# Designing a minibinder for a GYD domain-containing protein

The target is a GYD domain-containing protein: MHFCLTGQYTPRALNAILENPATNRQEAARKLVEAAGGKLVSMYSVAADGPGVLVIFDVPDPSTAPAISGLTVTAGTLQNVKLVRLFTQDEIKQVRQNAAKLRSSYSPPGS

The starting binder: SKEEELKNMKKMVSIAFEDLGISEKDVDEVIDALDKLVSSGGKVTKKEARKYLEKARRVLKRSAKEPLSDEWIDEIISVIASMLMTMYEEFN

Modelled complex:
């Protein structure tokens, strides 16, 4: 299952990065995701709304992504963290098929 | 297995808290204390529950390379306890 995590560095984490600019945040993220039984897909630095990250990762269990998110917050690394479930094209096809099966059972608002 | 998932959780927490200077041994102590509380299903006394929580708090305070606020410690404990509860729900 694919997830996208976005967050801003805390003041603590940003100061630590500035004191050691050679720190490899991608390797730190990879280690954590691999310990969770997952795989790091991609990681980007984000400049909007303050310095931060966007991380795409793959994990075998849906409960693992919130655990990764909570650990980044409580380690003092990230704040304002958002976690989004991403669907592959194969997965979204199954979602669409399920929606088509349920369609007749739903009464939309204004009916 | 439950034993493997607990070992993986300890590794995840240890990796995440490396920059706080919290050792693997101290992570183990924190998780083991909280595991006793969570695995009980609420069957420990209030005195025993407070004992486990206070042990986890003391280990975190002594282990981190910088002072942790009580609020920060509470957040750490909450996240680890949530991970433990999720693990036990998967085995029920």
């Amino acid at each position: 299952m694919h997830f996208c995590l976005t967050g801003q560095y805390t003041p603590r984490a940003l100061n630590a990065i500035l004191e050691n600019p050679a720190t490899n945040r991608q390797e730190a993220a990879r280690k954590l995701v691999e310990a969770a039984g997952g795989k790091l897909v991609s990681m980007y630095s984000v400049a909007a709304d303050g310095p931060g990250v966007l991380v795409i990762f793959d994990v075998p269990d849906p409960s693992t992504a919130p655990a990764i998110s909570g650990l980044t917050v409580t380690a003092g690394t990230l704040q304002n963290v958002k976690l989004v479930r991403l669907f592959t094209q194969d997965e979204i096809k199954q979602v669409r098929q399920n929606a088509a099966k349920l369609r007749s059972s739903y009464s939309p608002p204004g009916s | 297995s439950k034993e493997e998932e607990l070992k993986n959780m300890k590794k995840m927490v240890s990796i995440a808290f490396e920059d706080l200077g919290i050792s693997e041994k101290d992570v183990d102590e924190v998780i083991d204390a909280l595991d006793k509380l969570v695995s009980s299903g609420g069957k420990v006394t209030k005195k025993e529950a407070r004992k486990y929580l206070e042990k986890a708090r003391r280990v975190l305070k002594r282990s981190a390379k910088e002072p942790l606020s009580d609020e920060w410690i509470d957040e750490i404990i909450s996240v680890i306890a949530s991970m433990l509860m999720t693990m036990y729900e998967e085995f029920n």

All structures and binding changes here are a computational model's predictions, not laboratory observations.

1. Q: What happens when the binder's W72, in helix 4, is mutated W72->Q? A: Predicted affinity falls sharply. The tryptophan lies against target R12 and hydrogen-bonds to the backbone of target T74; with glutamine, the model finds no reliable binding position. Glutamine can also donate a hydrogen bond, so the broad, rigid ring may be what is missed. The starting design remains the incumbent, the best design so far, on which each new candidate is built.

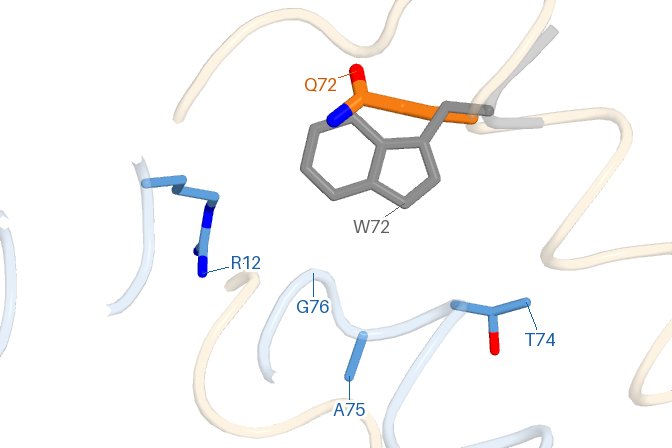
W72->Q laid onto the earlier design's pose near target R12 and T74, with the old side chain gray, the new one orange and target residues blue. Throughout, dashed lines are the polar contacts of just the one model drawn; some don't hold up in repeat predictions, and the text doesn't count them.

2. Q: How does L20->A, in the binder's helix 1, fare? A: This candidate is predicted to bind much worse and is dropped. L20 rests on target A75, whereas the alanine variant has no dependable placement. A lone methyl group probably cannot fill the space that leucine occupies against so small a partner.

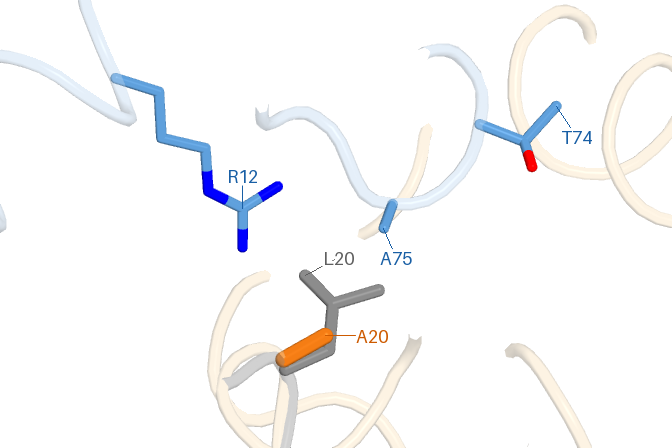
L20->A beside target R12, T74 and A75.

3. Q: What does R58->K do in helix 3? A: Predicted affinity is essentially unchanged, so the incumbent stays. Neither side chain makes lasting contact with the target, and the mutation preserves the positive charge, leaving little reason for binding to shift.

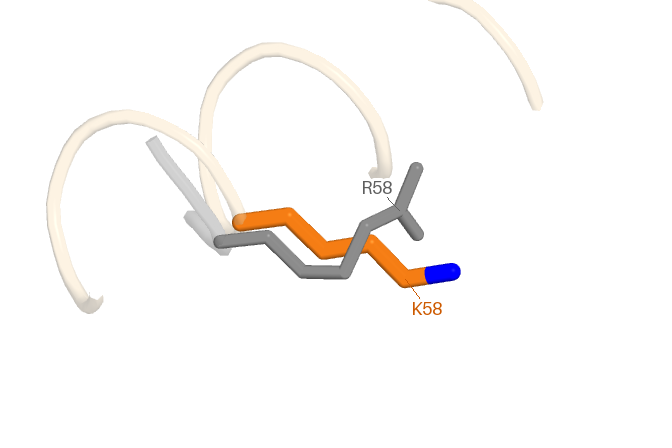
R58->K, with no target residue near enough to draw.

4. Q: Back in helix 1, what follows from F17->G? A: The candidate is far less likely to bind, by the model, and is discarded. The phenylalanine ring covers target T74 and A75; without it, the binder's placement becomes uncertain. Glycine removes that nonpolar surface and may also loosen the helix.

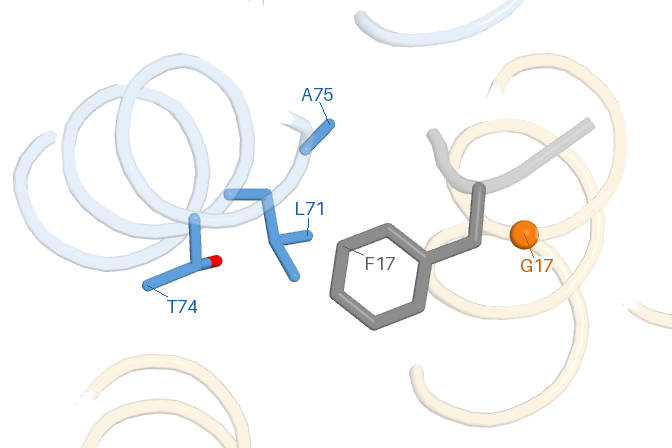
F17->G laid onto the earlier design's pose, with target L71, T74 and A75.

5. Q: What is the effect of N8->R, earlier in helix 1? A: Predicted affinity rises, and this candidate becomes the incumbent. Asparagine only grazes target A35, while arginine settles against target A36. With alanine as the partner, the gain plausibly comes from arginine's long hydrocarbon stem. Nearby packing shifts as well: binder V13 picks up target L71 as binder V79 lets go of it.

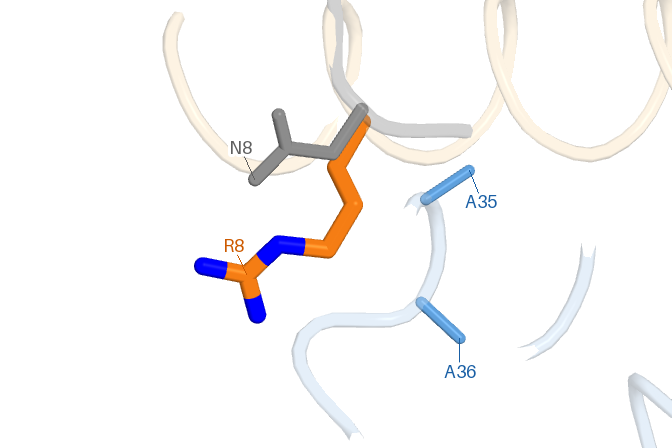
N8->R next to target A35 and A36.

6. Q: How does the design respond to V44->A, in a binder loop? A: It is predicted to bind about as well as the incumbent, and the mutation is not kept. Valine has no persistent target contact here, nor does alanine, so the lost bulk takes nothing directly from the interface.

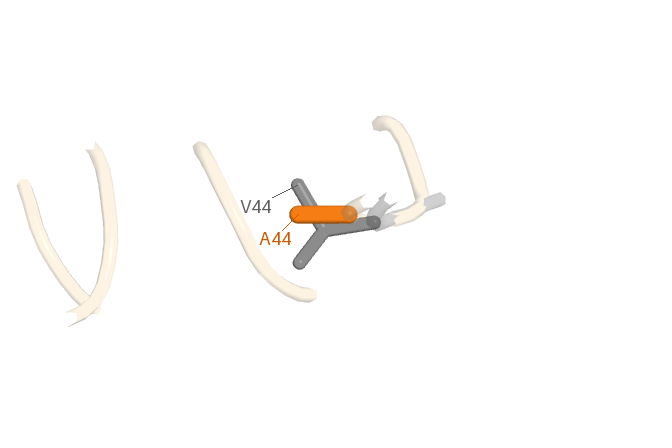
V44->A, with no target residue within drawing range.

7. Q: What about E24->A, in helix 2? A: Predicted affinity holds roughly level, and the incumbent is retained. The position engages the target neither before nor after the mutation, and its negative charge appears dispensable.

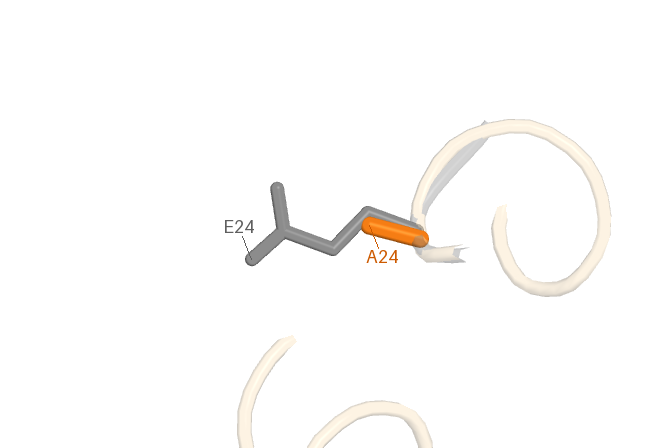
E24->A, too far from the target for any of its residues to be drawn.

8. Q: With R8 now in the binder, what does W72->Q do? A: The candidate is predicted to bind far worse and is set aside. Glutamine keeps tryptophan's hydrogen bond to the target T74 backbone, but binder V13 loses its packing with target L71, and binder E66 with target R12. The hydrogen bond alone is evidently insufficient; the ring may help seat the surrounding interface.

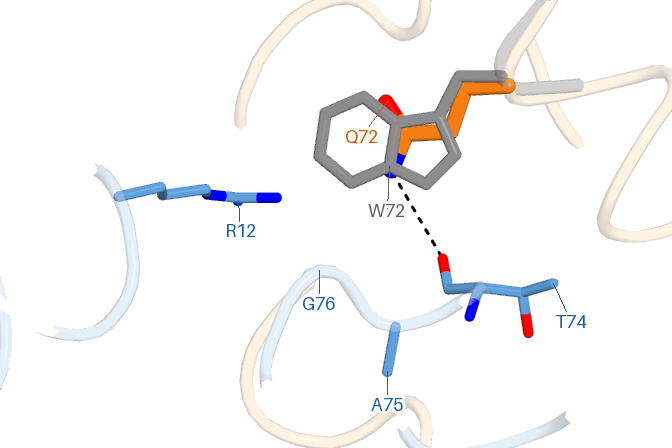
W72->Q among target R12, T74, A75 and G76.

9. Q: What comes of pairing I76->L with M83->I in helix 4? A: Predicted affinity drops steeply, so neither is carried forward. In the incumbent, I76 touches target T74, and M83 lies across target A67 and L71. The candidate has no trustworthy bound arrangement. Both replacements remain hydrophobic, which suggests that shape matters, though the two effects cannot be separated.

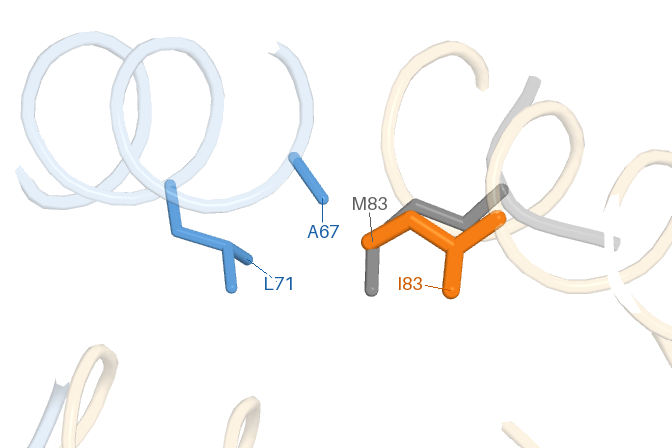
M83->I near target A67 and L71.

10. Q: How do F17->L and D19->I work out together in helix 1? A: By the model, the candidate is much less likely to bind, and the incumbent stands. F17 spans target L71, T74 and A75, while D19 forms a salt bridge with target R25. After both mutations, the model cannot place the binder with confidence. Leucine offers less surface than the ring, and isoleucine cannot pair with a charge; either could contribute.

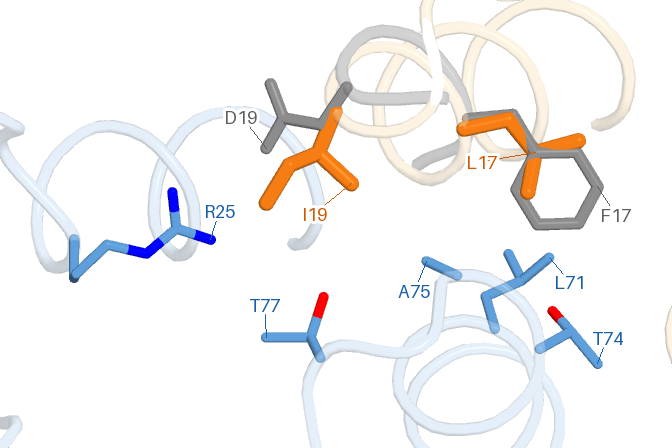
F17->L and D19->I with target R25, L71, T74, A75 and T77.

11. Q: Suppose F17->L is instead combined with E90->L, in helix 4? A: Predicted affinity falls, and the pair is dropped. Binder L17 reaches only target A75, giving up L71 and T74, and binder V13 also loses target L71. E90 sits near the like-charged target D61 and hydrogen-bonds to target S63; leucine merely brushes them. Any relief from repulsion seems outweighed by the lost packing and hydrogen bond.

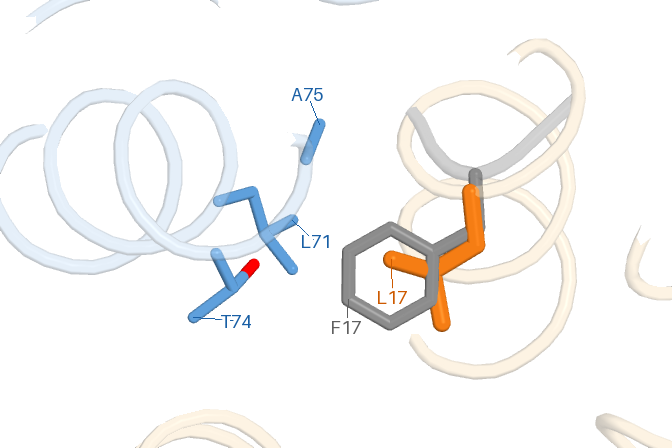
F17->L beside target L71, T74 and A75.

12. Q: What results from K11->I with I15->M, a turn apart on helix 1? A: The candidate is predicted to bind considerably worse and goes no further. Lysine's stem rests on target A35, which isoleucine scarcely reaches. At position 15, methionine keeps target K31 but trades L32 for A35, and binder V13 comes away from target L71. The helix may sit less snugly, although neither mutation can be singled out.

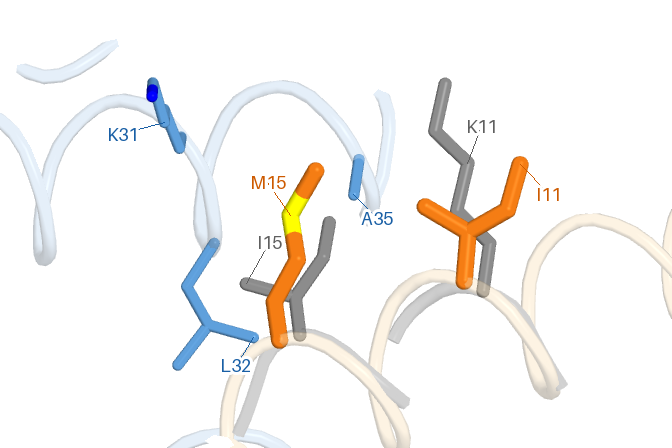
K11->I and I15->M facing target K31, L32 and A35.

13. Q: How does L20->Y in helix 1 fare alongside M83->N in helix 4? A: Predicted affinity falls a long way, leaving the incumbent in place. L20 meets target A75 and M83 meets target A67 and L71, but the candidate yields no convincing complex. Tyrosine may be too bulky for its site, and asparagine is short and polar for a hydrophobic patch. Either might account for the decline.

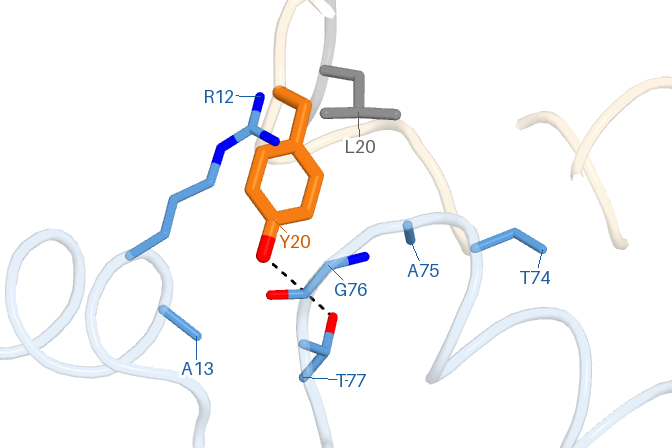
L20->Y with target R12, A13 and T74 through T77.

14. Q: What happens with I15->V in helix 1 and E90->R in helix 4? A: This candidate is predicted to bind better and takes over as the incumbent, with both mutations. Valine preserves isoleucine's packing against target K31 and L32. Arginine gives up the hydrogen bond to target S63 but replaces repulsion from target D61 with a salt bridge. The charge reversal is an appealing explanation, though neither mutation is tested alone.

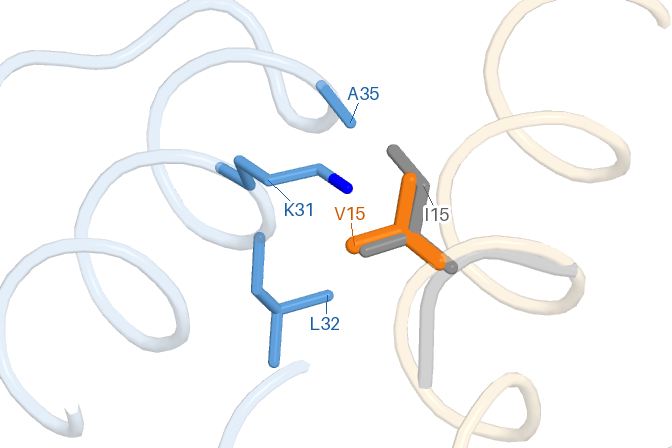
I15->V against target K31, L32 and A35.

15. Q: What does E54->N in helix 3 do together with W72->Q? A: The candidate is far less likely to bind, by the model, and is not adopted. Position 54 has no sustained target contact with either residue. At position 72, the hydrogen bond to the target T74 backbone dwindles to a faint touch, and binder E66 stops packing against target R12. Given its earlier results alone, W72->Q is the likelier cause.

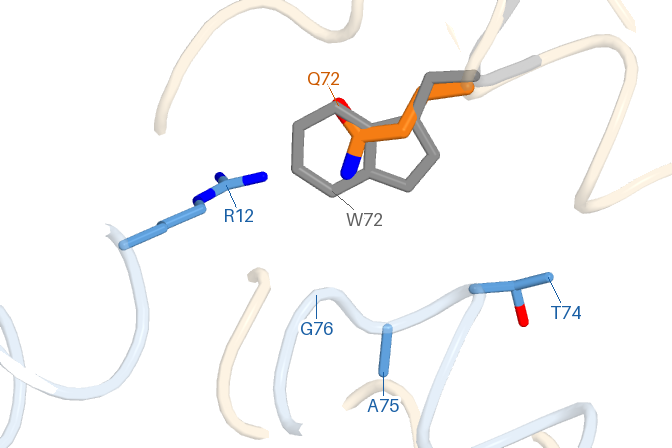
W72->Q near target R12, T74, A75 and G76.

16. Q: What is the result of K11->I with V79->T, in helices 1 and 4? A: Predicted affinity falls, and the incumbent carries on. This time isoleucine retains lysine's contact with target A35. V79 nestles against target G70, L71 and T74, whereas threonine keeps only G70. Threonine resembles valine in shape, but its hydroxyl may suit this nonpolar spot poorly. K11->I could still share the cost.

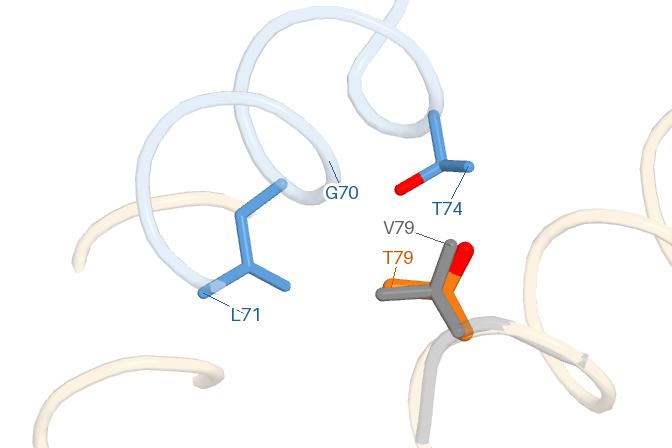
V79->T beside target G70, L71 and T74.

17. Q: How do F17->Y and D19->E perform in helix 1? A: The candidate is more likely to bind, by the model, and becomes the new incumbent. Tyrosine maintains the ring's contacts with target L71, T74 and A75 and adds a hydrogen bond to T74. Glutamate preserves aspartate's salt bridge to target R25 with a longer side chain. The added bond, the extra reach or both could explain the gain.

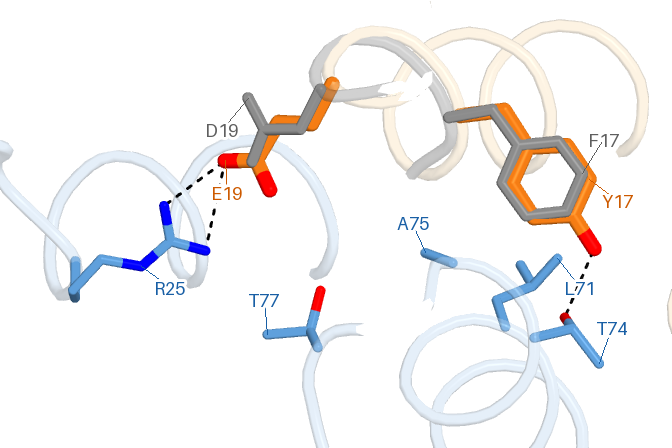
F17->Y and D19->E with target R25, L71, T74, A75 and T77.

18. Q: What follows from A16->Q and L20->G, on the same face of helix 1? A: The design is predicted to bind much worse, so both are discarded. A16 fits against target L32 and L71, and L20 against target A75; the candidate has no well-defined binding position. Glutamine may crowd a tight hydrophobic space. Glycine removes even more than the earlier L20->A did, so it could account for the result by itself.

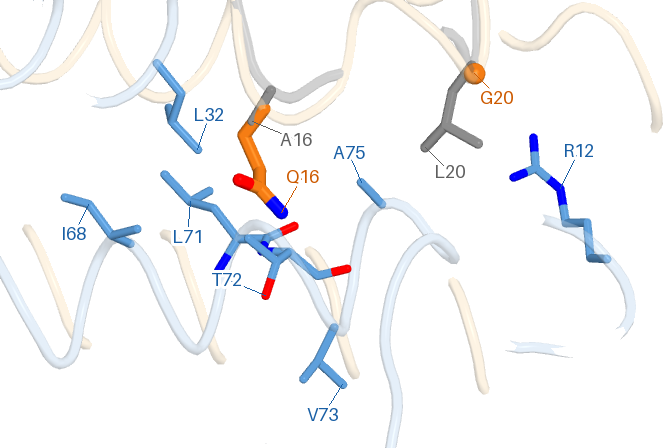
A16->Q and L20->G laid onto the earlier design's pose, with target residues including L32, L71 and A75.

19. Q: What comes of S39->A in helix 2, combined with W72->Q? A: Predicted affinity falls, and the incumbent is unchanged. Position 39 stays clear of steady target contact as serine or alanine. Glutamine holds the hydrogen bond to the target T74 backbone but loses tryptophan's packing on target R12, again suggesting that the ring matters.

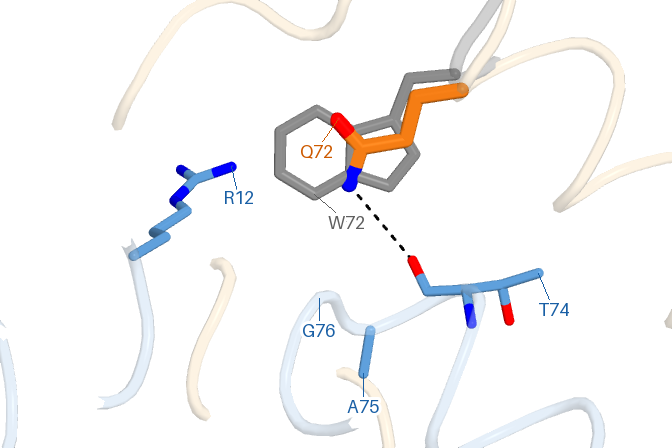
W72->Q alongside target R12, T74, A75 and G76.

The best design overall is candidate 17, which carries N8->R, I15->V, F17->Y, D19->E and E90->R. It is predicted to bind far better than the starting binder, with a confidently modelled interface.

Its sequence: SKEEELKRMKKMVSVAYEELGISEKDVDEVIDALDKLVSSGGKVTKKEARKYLEKARRVLKRSAKEPLSDEWIDEIISVIASMLMTMYERFN

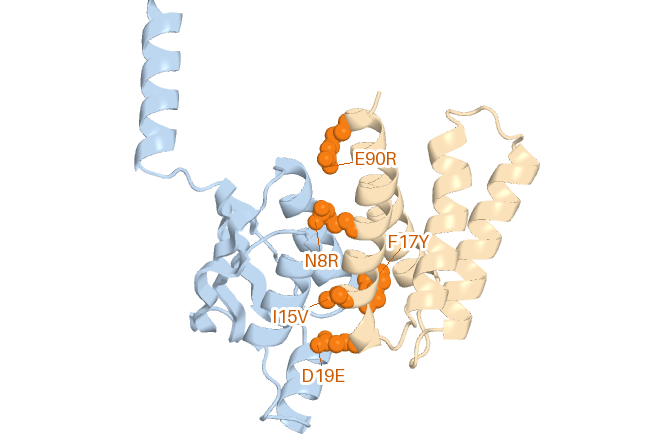
The final complex, with the target pale blue, the binder pale orange and side chains that differ from the start as orange spheres.

What does this target want? The predictions favor close nonpolar packing from binder helices 1 and 4 over target L32, A35, A36 and the stretch from A67 to A75. On the binder, that means an aromatic ring at 17, leucine at 20, and tryptophan at 72 to meet target R12 and the T74 backbone. Tyrosine at 17 also supplies a hydrogen bond to target T74. Binder M12, V15, A16, V79 and M83 fill out the packing, while the long side chains of R8 and K11 reach target A36 and A35.

Around this core, the predictions favor opposite charges: binder E18 with target K31, E19 with target R25, E66 with target R12, and R90 with target D61. The mutations at 15, 17, 19 and 90 are kept as pairs, so their individual worth remains uncertain.

The clearest things to avoid are stripping the side chain from binder position 17, shrinking 20, and replacing W72 with glutamine. Paired mutations also caution against polar residues at 16, 79 and 83, isoleucine at 11, and loss of the acid at 19. The mutations tried at 24, 44 and 58, which make no steady target contact, leave predicted affinity about where it is.